# A Minibinder on an EthD Domain, One Substitution at a Time

Our target is an EthD domain-containing protein from the fungal order Pleosporales, and our binder is a minibinder built of helices. Everything here, structures and outcomes alike, comes from computation, not from the bench.

The target reads: MSTLSKITFTSTVLYKRTPDLKFDLDYYLAHHIPLCLRLWKPRGVLDCRVVEAAPDQEYAYICTMMWGDESEFKTAFAQEDEIKEIMGDVGNYTNGKPITVAGRVVTG

The starting binder reads: MLSKEEAKRIARRLLRFFRRLYRYLKRQQREEGSYDSLMRIALVKAAIRDLEEALKNGVSLESIIKAVNDFLKAARNFSDAFEELFRSFARQ

Structure prediction before any mutation:
Amino acid sequence: MSTLSKITFTSTVLYKRTPDLKFDLDYYLAHHIPLCLRLWKPRGVLDCRVVEAAPDQEYAYICTMMWGDESEFKTAFAQEDEIKEIMGDVGNYTNGKPITVAGRVVTG
Amino acid sequence: MLSKEEAKRIARRLLRFFRRLYRYLKRQQREEGSYDSLMRIALVKAAIRDLEEALKNGVSLESIIKAVNDFLKAARNFSDAFEELFRSFARQ
Repeated sequence: MSTLSKITFTSTVLYKRTPDLKFDLDYYLAHHIPLCLRLWKPRGVLDCRVVEAAPDQEYAYICTMMWGDESEFKTAFAQEDEIKEIMGDVGNYTNGKPITVAGRVVTG
Repeated sequence: MLSKEEAKRIARRLLRFFRRLYRYLKRQQREEGSYDSLMRIALVKAAIRDLEEALKNGVSLESIIKAVNDFLKAARNFSDAFEELFRSFARQ
């Protein structure tokens, strides 16, 4: 991509901080995120940021995928085998349920 | 030990269930227009395809169990609302 690449859509996954939350961050970073990127980079994911939130915050872990556009996100989230694989992997790192928030970038 | 005919009957009952759930989710997507439904629909379609392939390629109990377990393994990681919907359909 030329110097004109830009992000127009994001999907953010949140894991709520509960007293019983278990979250294997090492597995998440070493296996789950690479799985997502392997499947989604060809479909237009441009960047990924994982946040380990401060201890007093309502959400413990936050992952934002940055997409070239909304249509790429919609296409990726509709892929039967990929969604089965990605969502099937969640139990390997957490007992939490990911919450997805997605939307158009409205700055710049 | 289930016979091939019993396995076929189980697979067809599961297909009817997942096809009803698929139609319900598609209707909700059209009415609500939300991103929440994308992955739910994809997962249900995968279950349907896996069961259809099992029937087409010589059904075995192992292939049916795998299709259902793959679905359940992923589905339990969705919201509580989706799990309740799934259970509601299963009670029908």

Where do the two meet? On the target, mostly along two neighboring helices. One offers Glu70, Phe73, Lys74 and Phe77; the other offers Glu80, Asp81, Ile83, Lys84 and Met87. Phe9, Ala102 and the loop around Lys97 complete the site. So we have a greasy strip, with acids and lysines around it. The binder's helix 2 covers most of this, helix 3 sits near Met87 and Gly88, and helix 4 reaches Lys97. Each trial alters the incumbent, the best design so far, and we ask what follows.

## Leucine in place of Tyr35, aspartate in place of Glu83

The binder's Tyr35, on helix 2, packs on the target's Phe9, Glu70, Phe73, Lys74 and Ala102 and hydrogen-bonds to Glu70. Glu83, on helix 4, forms a salt bridge with Lys97. Can leucine at 35 with aspartate at 83 be regarded as beneficial for engagement of the target? No, the pair is predicted to be strongly detrimental, and the incumbent stays. The model no longer places the binder dependably, so there are no new contacts to read. Leucine lacks tyrosine's ring and hydroxyl, which may matter here, but the shorter acid could share the blame.

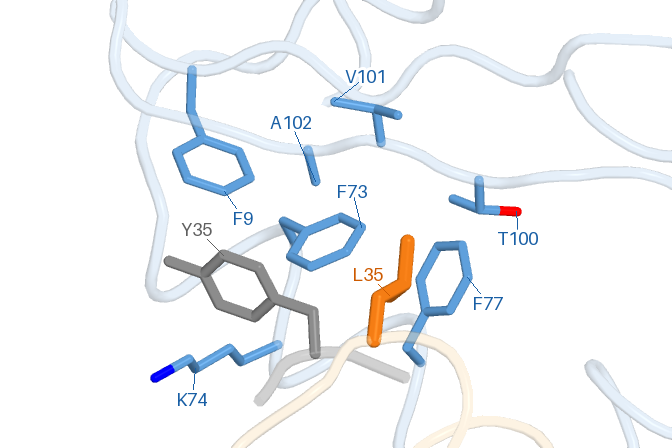
Leucine in place of Tyr35, with the old side chain gray, the new one orange, and target residues including Phe9, Phe73 and Ala102 blue. Throughout, dashed lines are the polar contacts of just the one model drawn; a bond that most other predictions lack is treated as absent in the text.

## Arginine in place of Met39, glycine in place of Lys73

Met39 lies on the greasy strip, against the target's Phe77, Ile83 and Met87. Lys73, on helix 3, packs on Gly88. After these two substitutions, does the binder bind the target more or less avidly? Far less avidly, the prediction says, and the incumbent stands. Again no pose can be trusted. A charge set among greasy side chains is a likely problem, though the loss of Lys73's side chain is not ruled out.

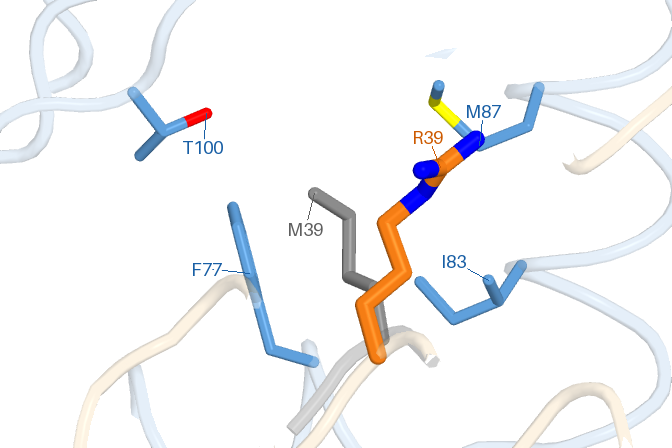
Arginine in place of Met39, laid onto the earlier design's pose, near the target's Phe77, Ile83, Met87 and Thr100.

## Glutamate in place of Ala46, serine in place of Ala74

Ala46 only grazes the target's Glu80 and Lys84, while Ala74 packs on Met87. Will glutamate at 46 and serine at 74 let the binder engage the target more strongly? No, much less strongly, by prediction, so neither is carried forward. The new interface can't be read with confidence. Glutamate near Glu80 would bring like charges together, which may contribute; the serine's share is unknown.

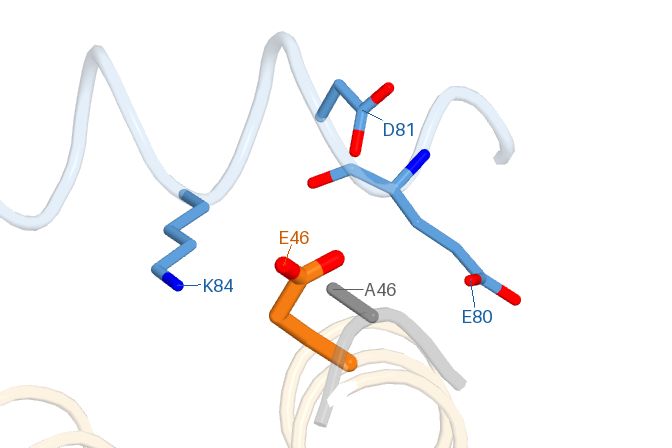
Glutamate in place of Ala46, near the target's Glu80, Asp81 and Lys84.

## Isoleucine in place of Met39, glycine in place of Ala74

Now a milder exchange at Met39, which touches Phe77, Ile83 and Met87, together with glycine for Ala74, which packs on Met87. Does this pair sacrifice binding strength? No, predicted strength is preserved, but with no gain the incumbent remains. Ile39 still packs on Phe77 and Met87 but leaves Ile83, and Gly74 makes only slight contact with Met87 and Gly88. One greasy side chain has replaced another, which probably explains how little changes.

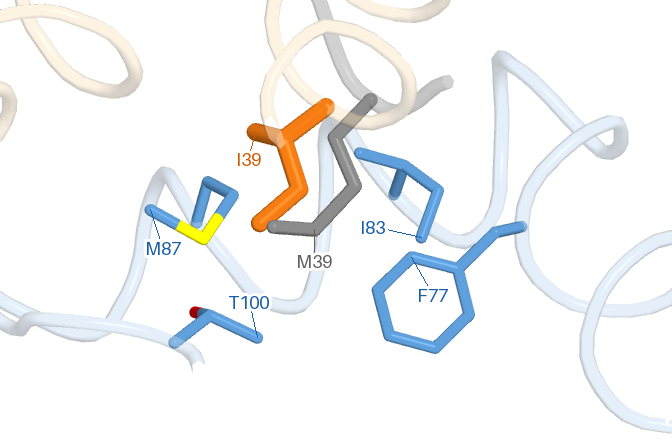
Isoleucine in place of Met39, near the target's Phe77, Ile83, Met87 and Thr100.

## Arginine in place of Leu43, leucine in place of Ala46

Leu43 packs on the target's Lys84, and Ala46 lightly touches Glu80 and Lys84. Can arginine at 43 and leucine at 46 be regarded as beneficial? No, they are predicted to be severely detrimental, and the incumbent holds. The pose is lost to us once more. Arginine would set positive charge near Lys84, a plausible cost, while leucine's extra bulk may also count.

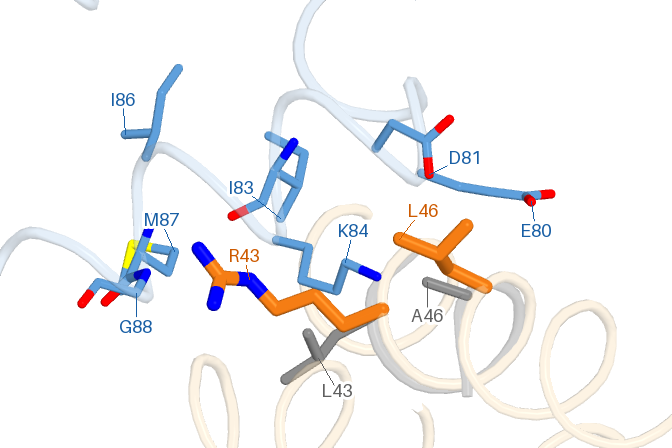
Arginine in place of Leu43 and leucine in place of Ala46, laid onto the earlier design's pose, near target residues including Glu80, Ile83, Lys84 and Met87.

## Lysine in place of Glu31, histidine in place of Phe78

Glu31, on helix 1, has no steady contact with the target. Phe78, on helix 3, packs on Met87. With both replaced, does the binder bind more or less avidly? More avidly, it is predicted, and both substitutions enter the incumbent. His78 now packs on the target's Pro98, and Ala46 packs on Lys84, although Glu83 loses its salt bridge with Lys97. Histidine's smaller, more polar ring may suit this edge better, but Lys31 came with it and the two are not separated.

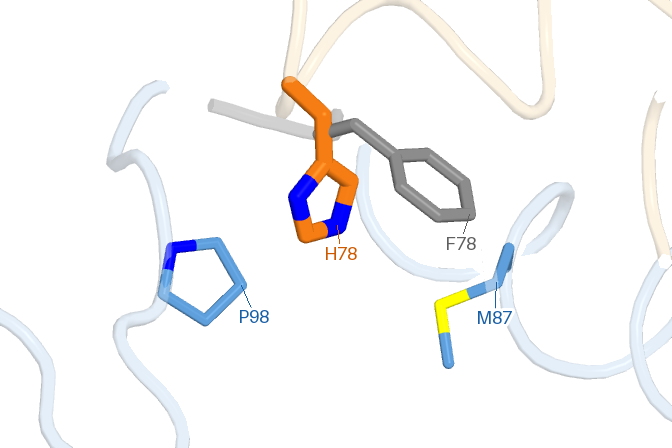
Histidine in place of Phe78, near the target's Met87 and Pro98.

## Methionine in place of Arg49, glutamate in place of Ala74

Arg49 packs on the target's Glu80 and forms salt bridges with Glu80 and Asp81; Ala74 rests on Met87. Will methionine at 49 and glutamate at 74 let the binder engage the target more strongly? No, far less strongly, according to the prediction, and the incumbent is unchanged. No reliable contacts emerge. Methionine cannot answer two acids with a charge, a likely loss, yet Glu74 beside greasy Met87 may be a second one.

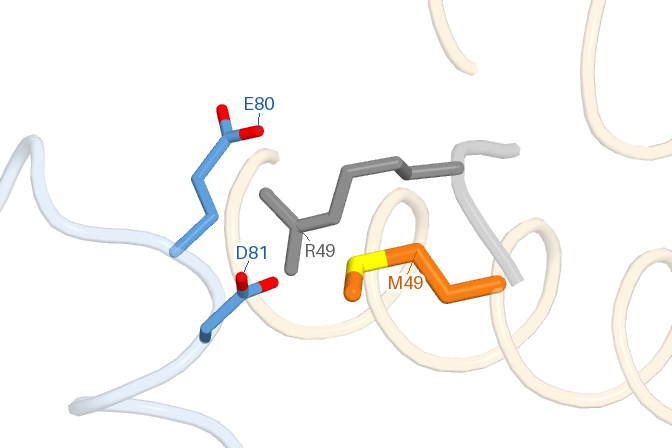
Methionine in place of Arg49, near the target's Glu80 and Asp81.

## Serine in place of Ala42, lysine in place of Arg49

Ala42 packs on the target's Glu80 and Ile83, and Arg49 pairs with Glu80 and Asp81. Does exchanging them for serine and lysine sacrifice binding strength? No, predicted strength improves, and both are carried forward. Ser42 keeps its packing and adds a hydrogen bond to the backbone of Phe77. Lys49 keeps the salt bridge with Asp81 but gives up the one with Glu80. The added hydrogen bond is an attractive explanation, though the trial doesn't isolate it.

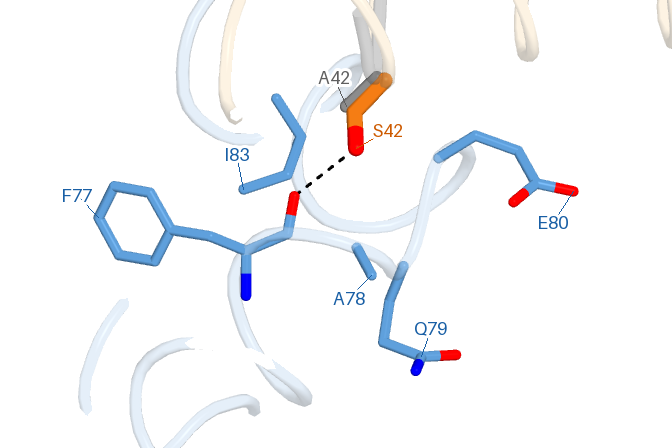
Serine in place of Ala42, near the target's Phe77, Ala78, Gln79, Glu80 and Ile83.

## Threonine in place of Ser42, tyrosine in place of Asn77

Ser42 we have just met. Asn77, on helix 3, hydrogen-bonds to the backbone of the target's Met87 and packs on Val90. Can threonine and tyrosine here be regarded as beneficial? No, the pair is predicted to be detrimental, and the incumbent stays. Thr42 keeps the hydrogen bond and even packs more widely. Tyr77 reaches Val90, Gly91 and Asn95 but loses the bond to Met87's backbone, while Leu38, Lys49 and Asp70 each lose some packing. Tyrosine's bulk may be what disturbs the fit.

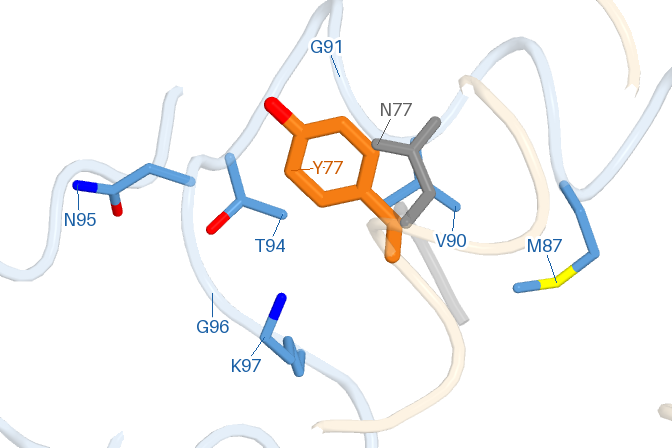
Tyrosine in place of Asn77, near target residues including Met87, Val90, Gly91 and Asn95.

## Isoleucine in place of Met39, arginine in place of Lys45

Met39 still touches Phe77, Ile83 and Met87, and Lys45 packs on Glu80 and forms a salt bridge with it. After this pair, is binding more or less avid? Apparently neither; it is predicted to be about unchanged, and the incumbent remains. Ile39 keeps Phe77 and Met87. Arg45 keeps its salt bridge and gains a hydrogen bond to Ala78's backbone. Greasy for greasy and positive for positive: the chemistry is largely conserved.

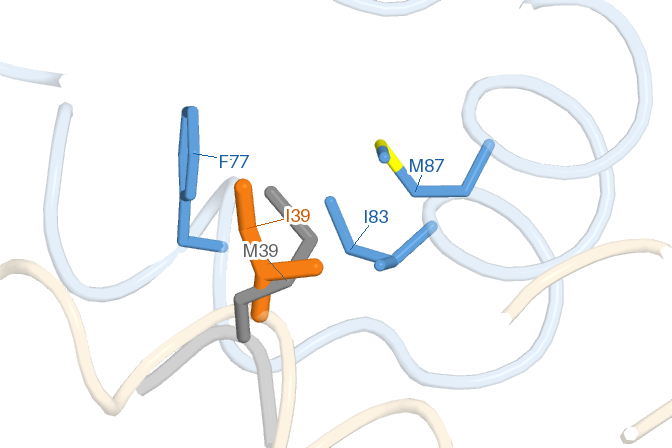
Isoleucine in place of Met39, near the target's Phe77, Ile83 and Met87.

## Isoleucine in place of Met39, glycine in place of Ala74, on the newer incumbent

This pair returns on a changed background. Met39 packs on Phe77, Ile83 and Met87; Ala74 packs on Met87. Will the two substitutions now let the binder engage the target more strongly? Yes, more strongly, by prediction, and both join the incumbent. Yet Ile39 again leaves Ile83, Gly74 scarcely meets Met87, and Tyr35 drops its packing on Glu70 and Lys74. The contacts don't explain the gain.

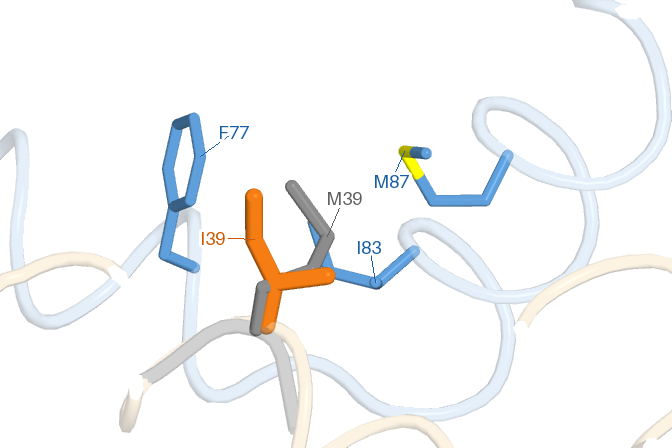
Isoleucine in place of Met39 on the newer incumbent, near the target's Phe77, Ile83 and Met87.

## Arginine in place of Lys45, isoleucine in place of Val59

Lys45 now hydrogen-bonds to Ala78's backbone as well as packing on and pairing with Glu80. Val59, in a loop, has no steady target contact. Do these substitutions sacrifice binding strength? No, predicted strength holds level, and the incumbent stands. Arg45 makes the same contacts as Lys45, and Ile59 still makes none, so little change is understandable.

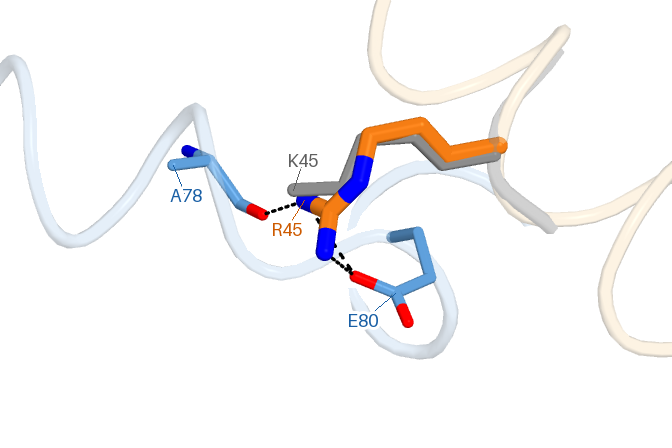
Arginine in place of Lys45, near the target's Ala78 and Glu80.

## Methionine in place of Ile39, lysine in place of Leu43

Ile39 packs on Phe77 and Met87, and Leu43 now packs on Ile83 and Met87. Can methionine and lysine be regarded as beneficial? No, they are predicted to be greatly detrimental, and neither is kept. No dependable pose results. Methionine served at 39 before, so suspicion falls on charged Lys43 among greasy neighbors, though this trial alone can't prove it.

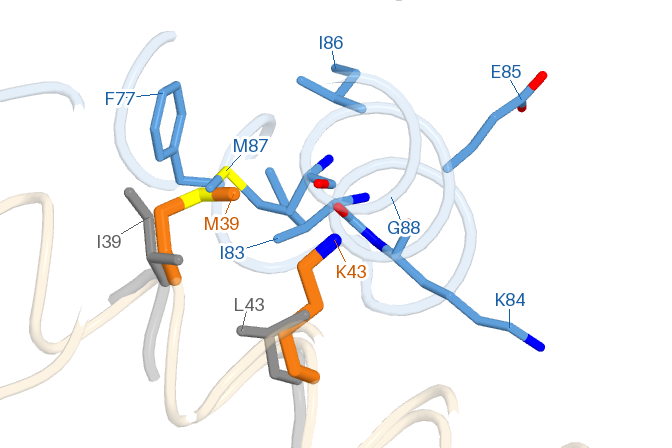
Methionine in place of Ile39 and lysine in place of Leu43, laid onto the earlier design's pose, near target residues including Phe77, Ile83, Lys84 and Met87.

## Arginine in place of Lys45, lysine in place of Glu52

Lys45 holds Glu80 and Ala78's backbone; Glu52, farther along helix 2, has no steady target contact. Does the binder now bind more or less avidly? Neither, as far as the prediction can tell, and the incumbent remains. Arg45 repeats every contact of Lys45, and Lys52 stays clear of the target, in keeping with the quiet result.

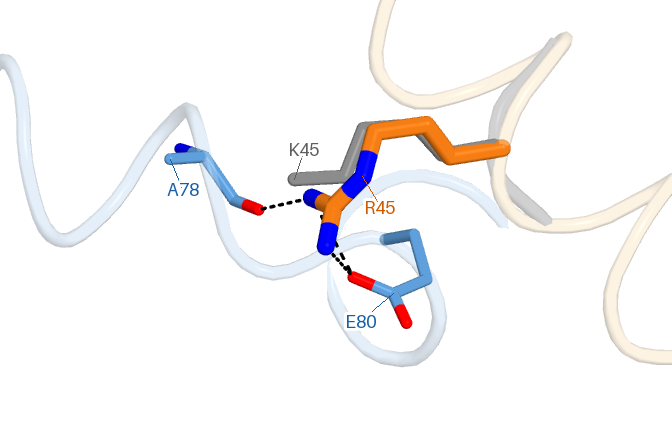
Arginine in place of Lys45, paired in this trial with lysine at 52, near the target's Ala78 and Glu80.

## Lysine in place of Ile39, phenylalanine in place of His78

Ile39 packs on Phe77 and Met87, and His78 packs on Met87. Will lysine at 39 and phenylalanine at 78 let the binder engage more strongly? No, much less strongly, the prediction suggests, so the incumbent stays. The contacts can't be read reliably. Phenylalanine stood at 78 in the starting design, so the charge at 39 is the likelier culprit.

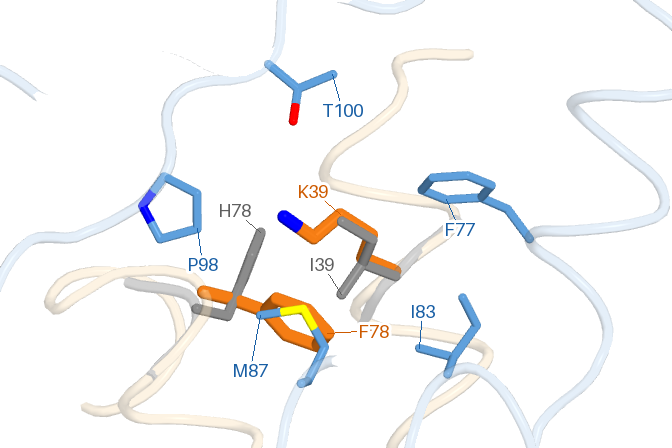
Lysine in place of Ile39 and phenylalanine in place of His78, laid onto the earlier design's pose, near target residues including Phe77, Met87 and Pro98.

## Glutamine in place of Lys73, methionine in place of His78

Lys73 packs on Gly88, and His78 on Met87. Does this pair sacrifice binding strength? Yes, some strength is predicted to be lost, and the incumbent holds. Gln73 keeps Gly88 and adds a hydrogen bond to its backbone, and Glu83 regains its salt bridge with Lys97. But Met78 has only faint contact with Met87 and Lys97, and Asn77 trades Met87's backbone for those of Thr94 and Gly96. The weaker contact at 78 may count, but the cause stays open.

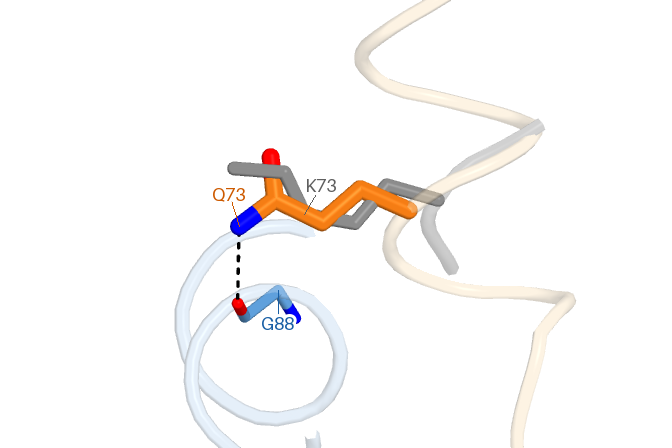
Glutamine in place of Lys73, near the target's Gly88.

## Lysine in place of Phe17, arginine in place of Lys45

Phe17, on helix 1, has no steady target contact, while Lys45 keeps its hold on Glu80 and Ala78's backbone. Can this pair be regarded as beneficial? No, it is predicted to be inconsequential, and the incumbent stands. Arg45 retains the packing and salt bridge with Glu80 but not the hydrogen bond to Ala78. The surviving charge pair probably matters more.

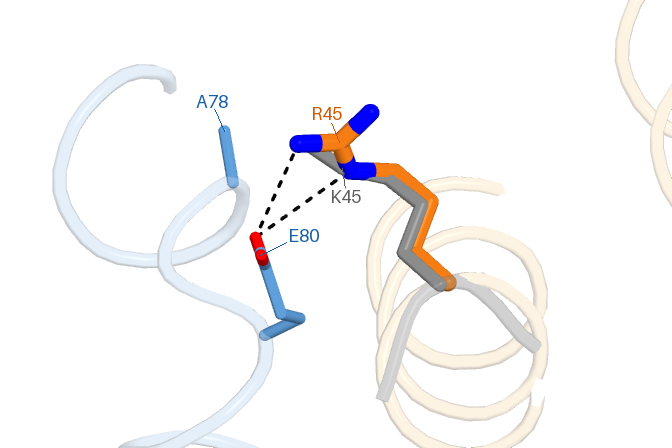
Arginine in place of Lys45, paired in this trial with lysine at 17, near the target's Ala78 and Glu80.

## Glutamate in place of Gln28, threonine in place of Ser60

Neither Gln28, on helix 1, nor Ser60, in a loop, has steady contact with the target. After both substitutions, is binding more or less avid? Neither, it seems; the prediction barely moves, and the incumbent remains. The new residues make no steady contact either, which fits.

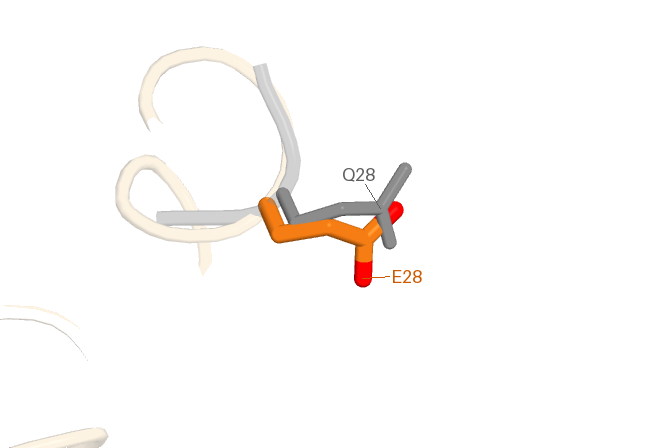
Glutamate in place of Gln28, with no target residue close enough to be drawn.

## Lysine in place of Asp50, glutamine in place of Lys73

Asp50 forms a salt bridge with the target's Lys84, and Lys73 packs on Gly88. Will lysine and glutamine let the binder engage the target more strongly? No, far less strongly, by prediction, and the incumbent keeps its place. Lys50 has no steady contact, while Gln73 holds Gly88 and again bonds to its backbone. Losing an acid opposite Lys84 is the likely cost, though Gln73 also accompanied a weaker result before.

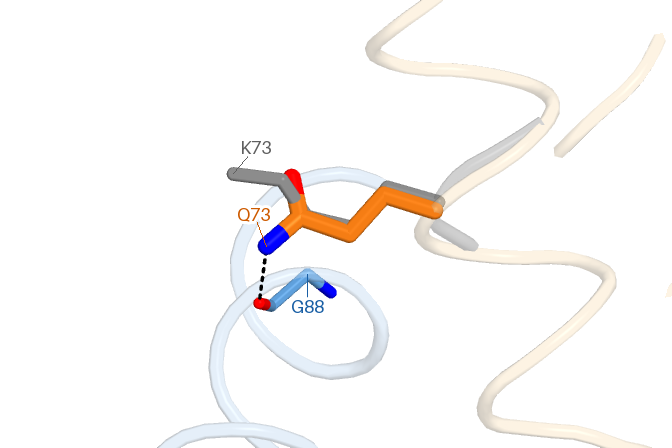
Glutamine in place of Lys73, paired in this trial with lysine at 50, near the target's Gly88.

## The design that stands at the end

The incumbent is now the overall best, predicted to be far better than the starting design. It carries Lys31, Ile39, Ser42, Lys49, Gly74 and His78.

The final binder reads: MLSKEEAKRIARRLLRFFRRLYRYLKRQQRKEGSYDSLIRISLVKAAIKDLEEALKNGVSLESIIKAVNDFLKGARNHSDAFEELFRSFARQ

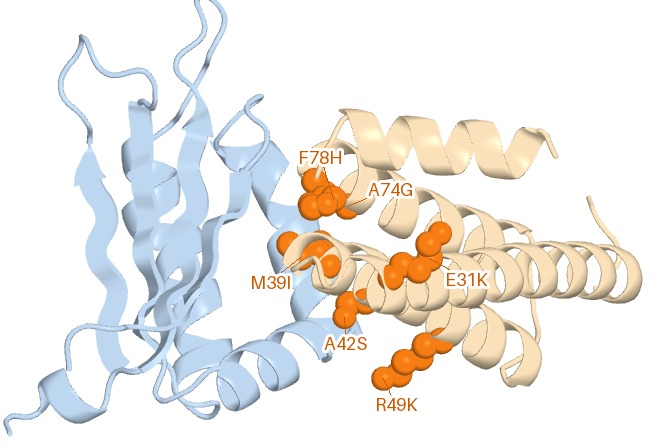
The whole final complex, target pale blue and binder pale orange, with the side chains that differ from the start as orange spheres.

## What this target wants from a binder

The predictions favor a greasy center on helix 2. Leu38, position 39 and Leu43 meet Phe73, Phe77, Ile83 and Met87. Isoleucine or methionine can serve at 39, but every trial with a positive charge at 39 or 43 fares far worse, always with a partner substitution. Tyr35 seems worth keeping for its ring and its hydrogen bond to Glu70, though its one replacement was not tested alone.

Around that center, charge should oppose charge. Lysine or arginine suits 45, facing Glu80, and 49, facing Asp81. Acids suit 50 and 70, facing Lys84, and 80, facing Lys97.

Where space looks tight, the predictions favor restraint: serine at 42, alanine at 46, glycine at 74. Asn77 is a sound choice for its bond to Met87's backbone, Lys73 has no better replacement so far, and histidine at 78 belongs to a better design than phenylalanine did. These preferences remain provisional, since the substitutions came in pairs. Changes far from the target, at 17, 28, 52, 59 and 60, promise little. What to avoid, then, is charge in the greasy strip, like charge beside Lys84 or Glu80, and bulk where a small residue already fits.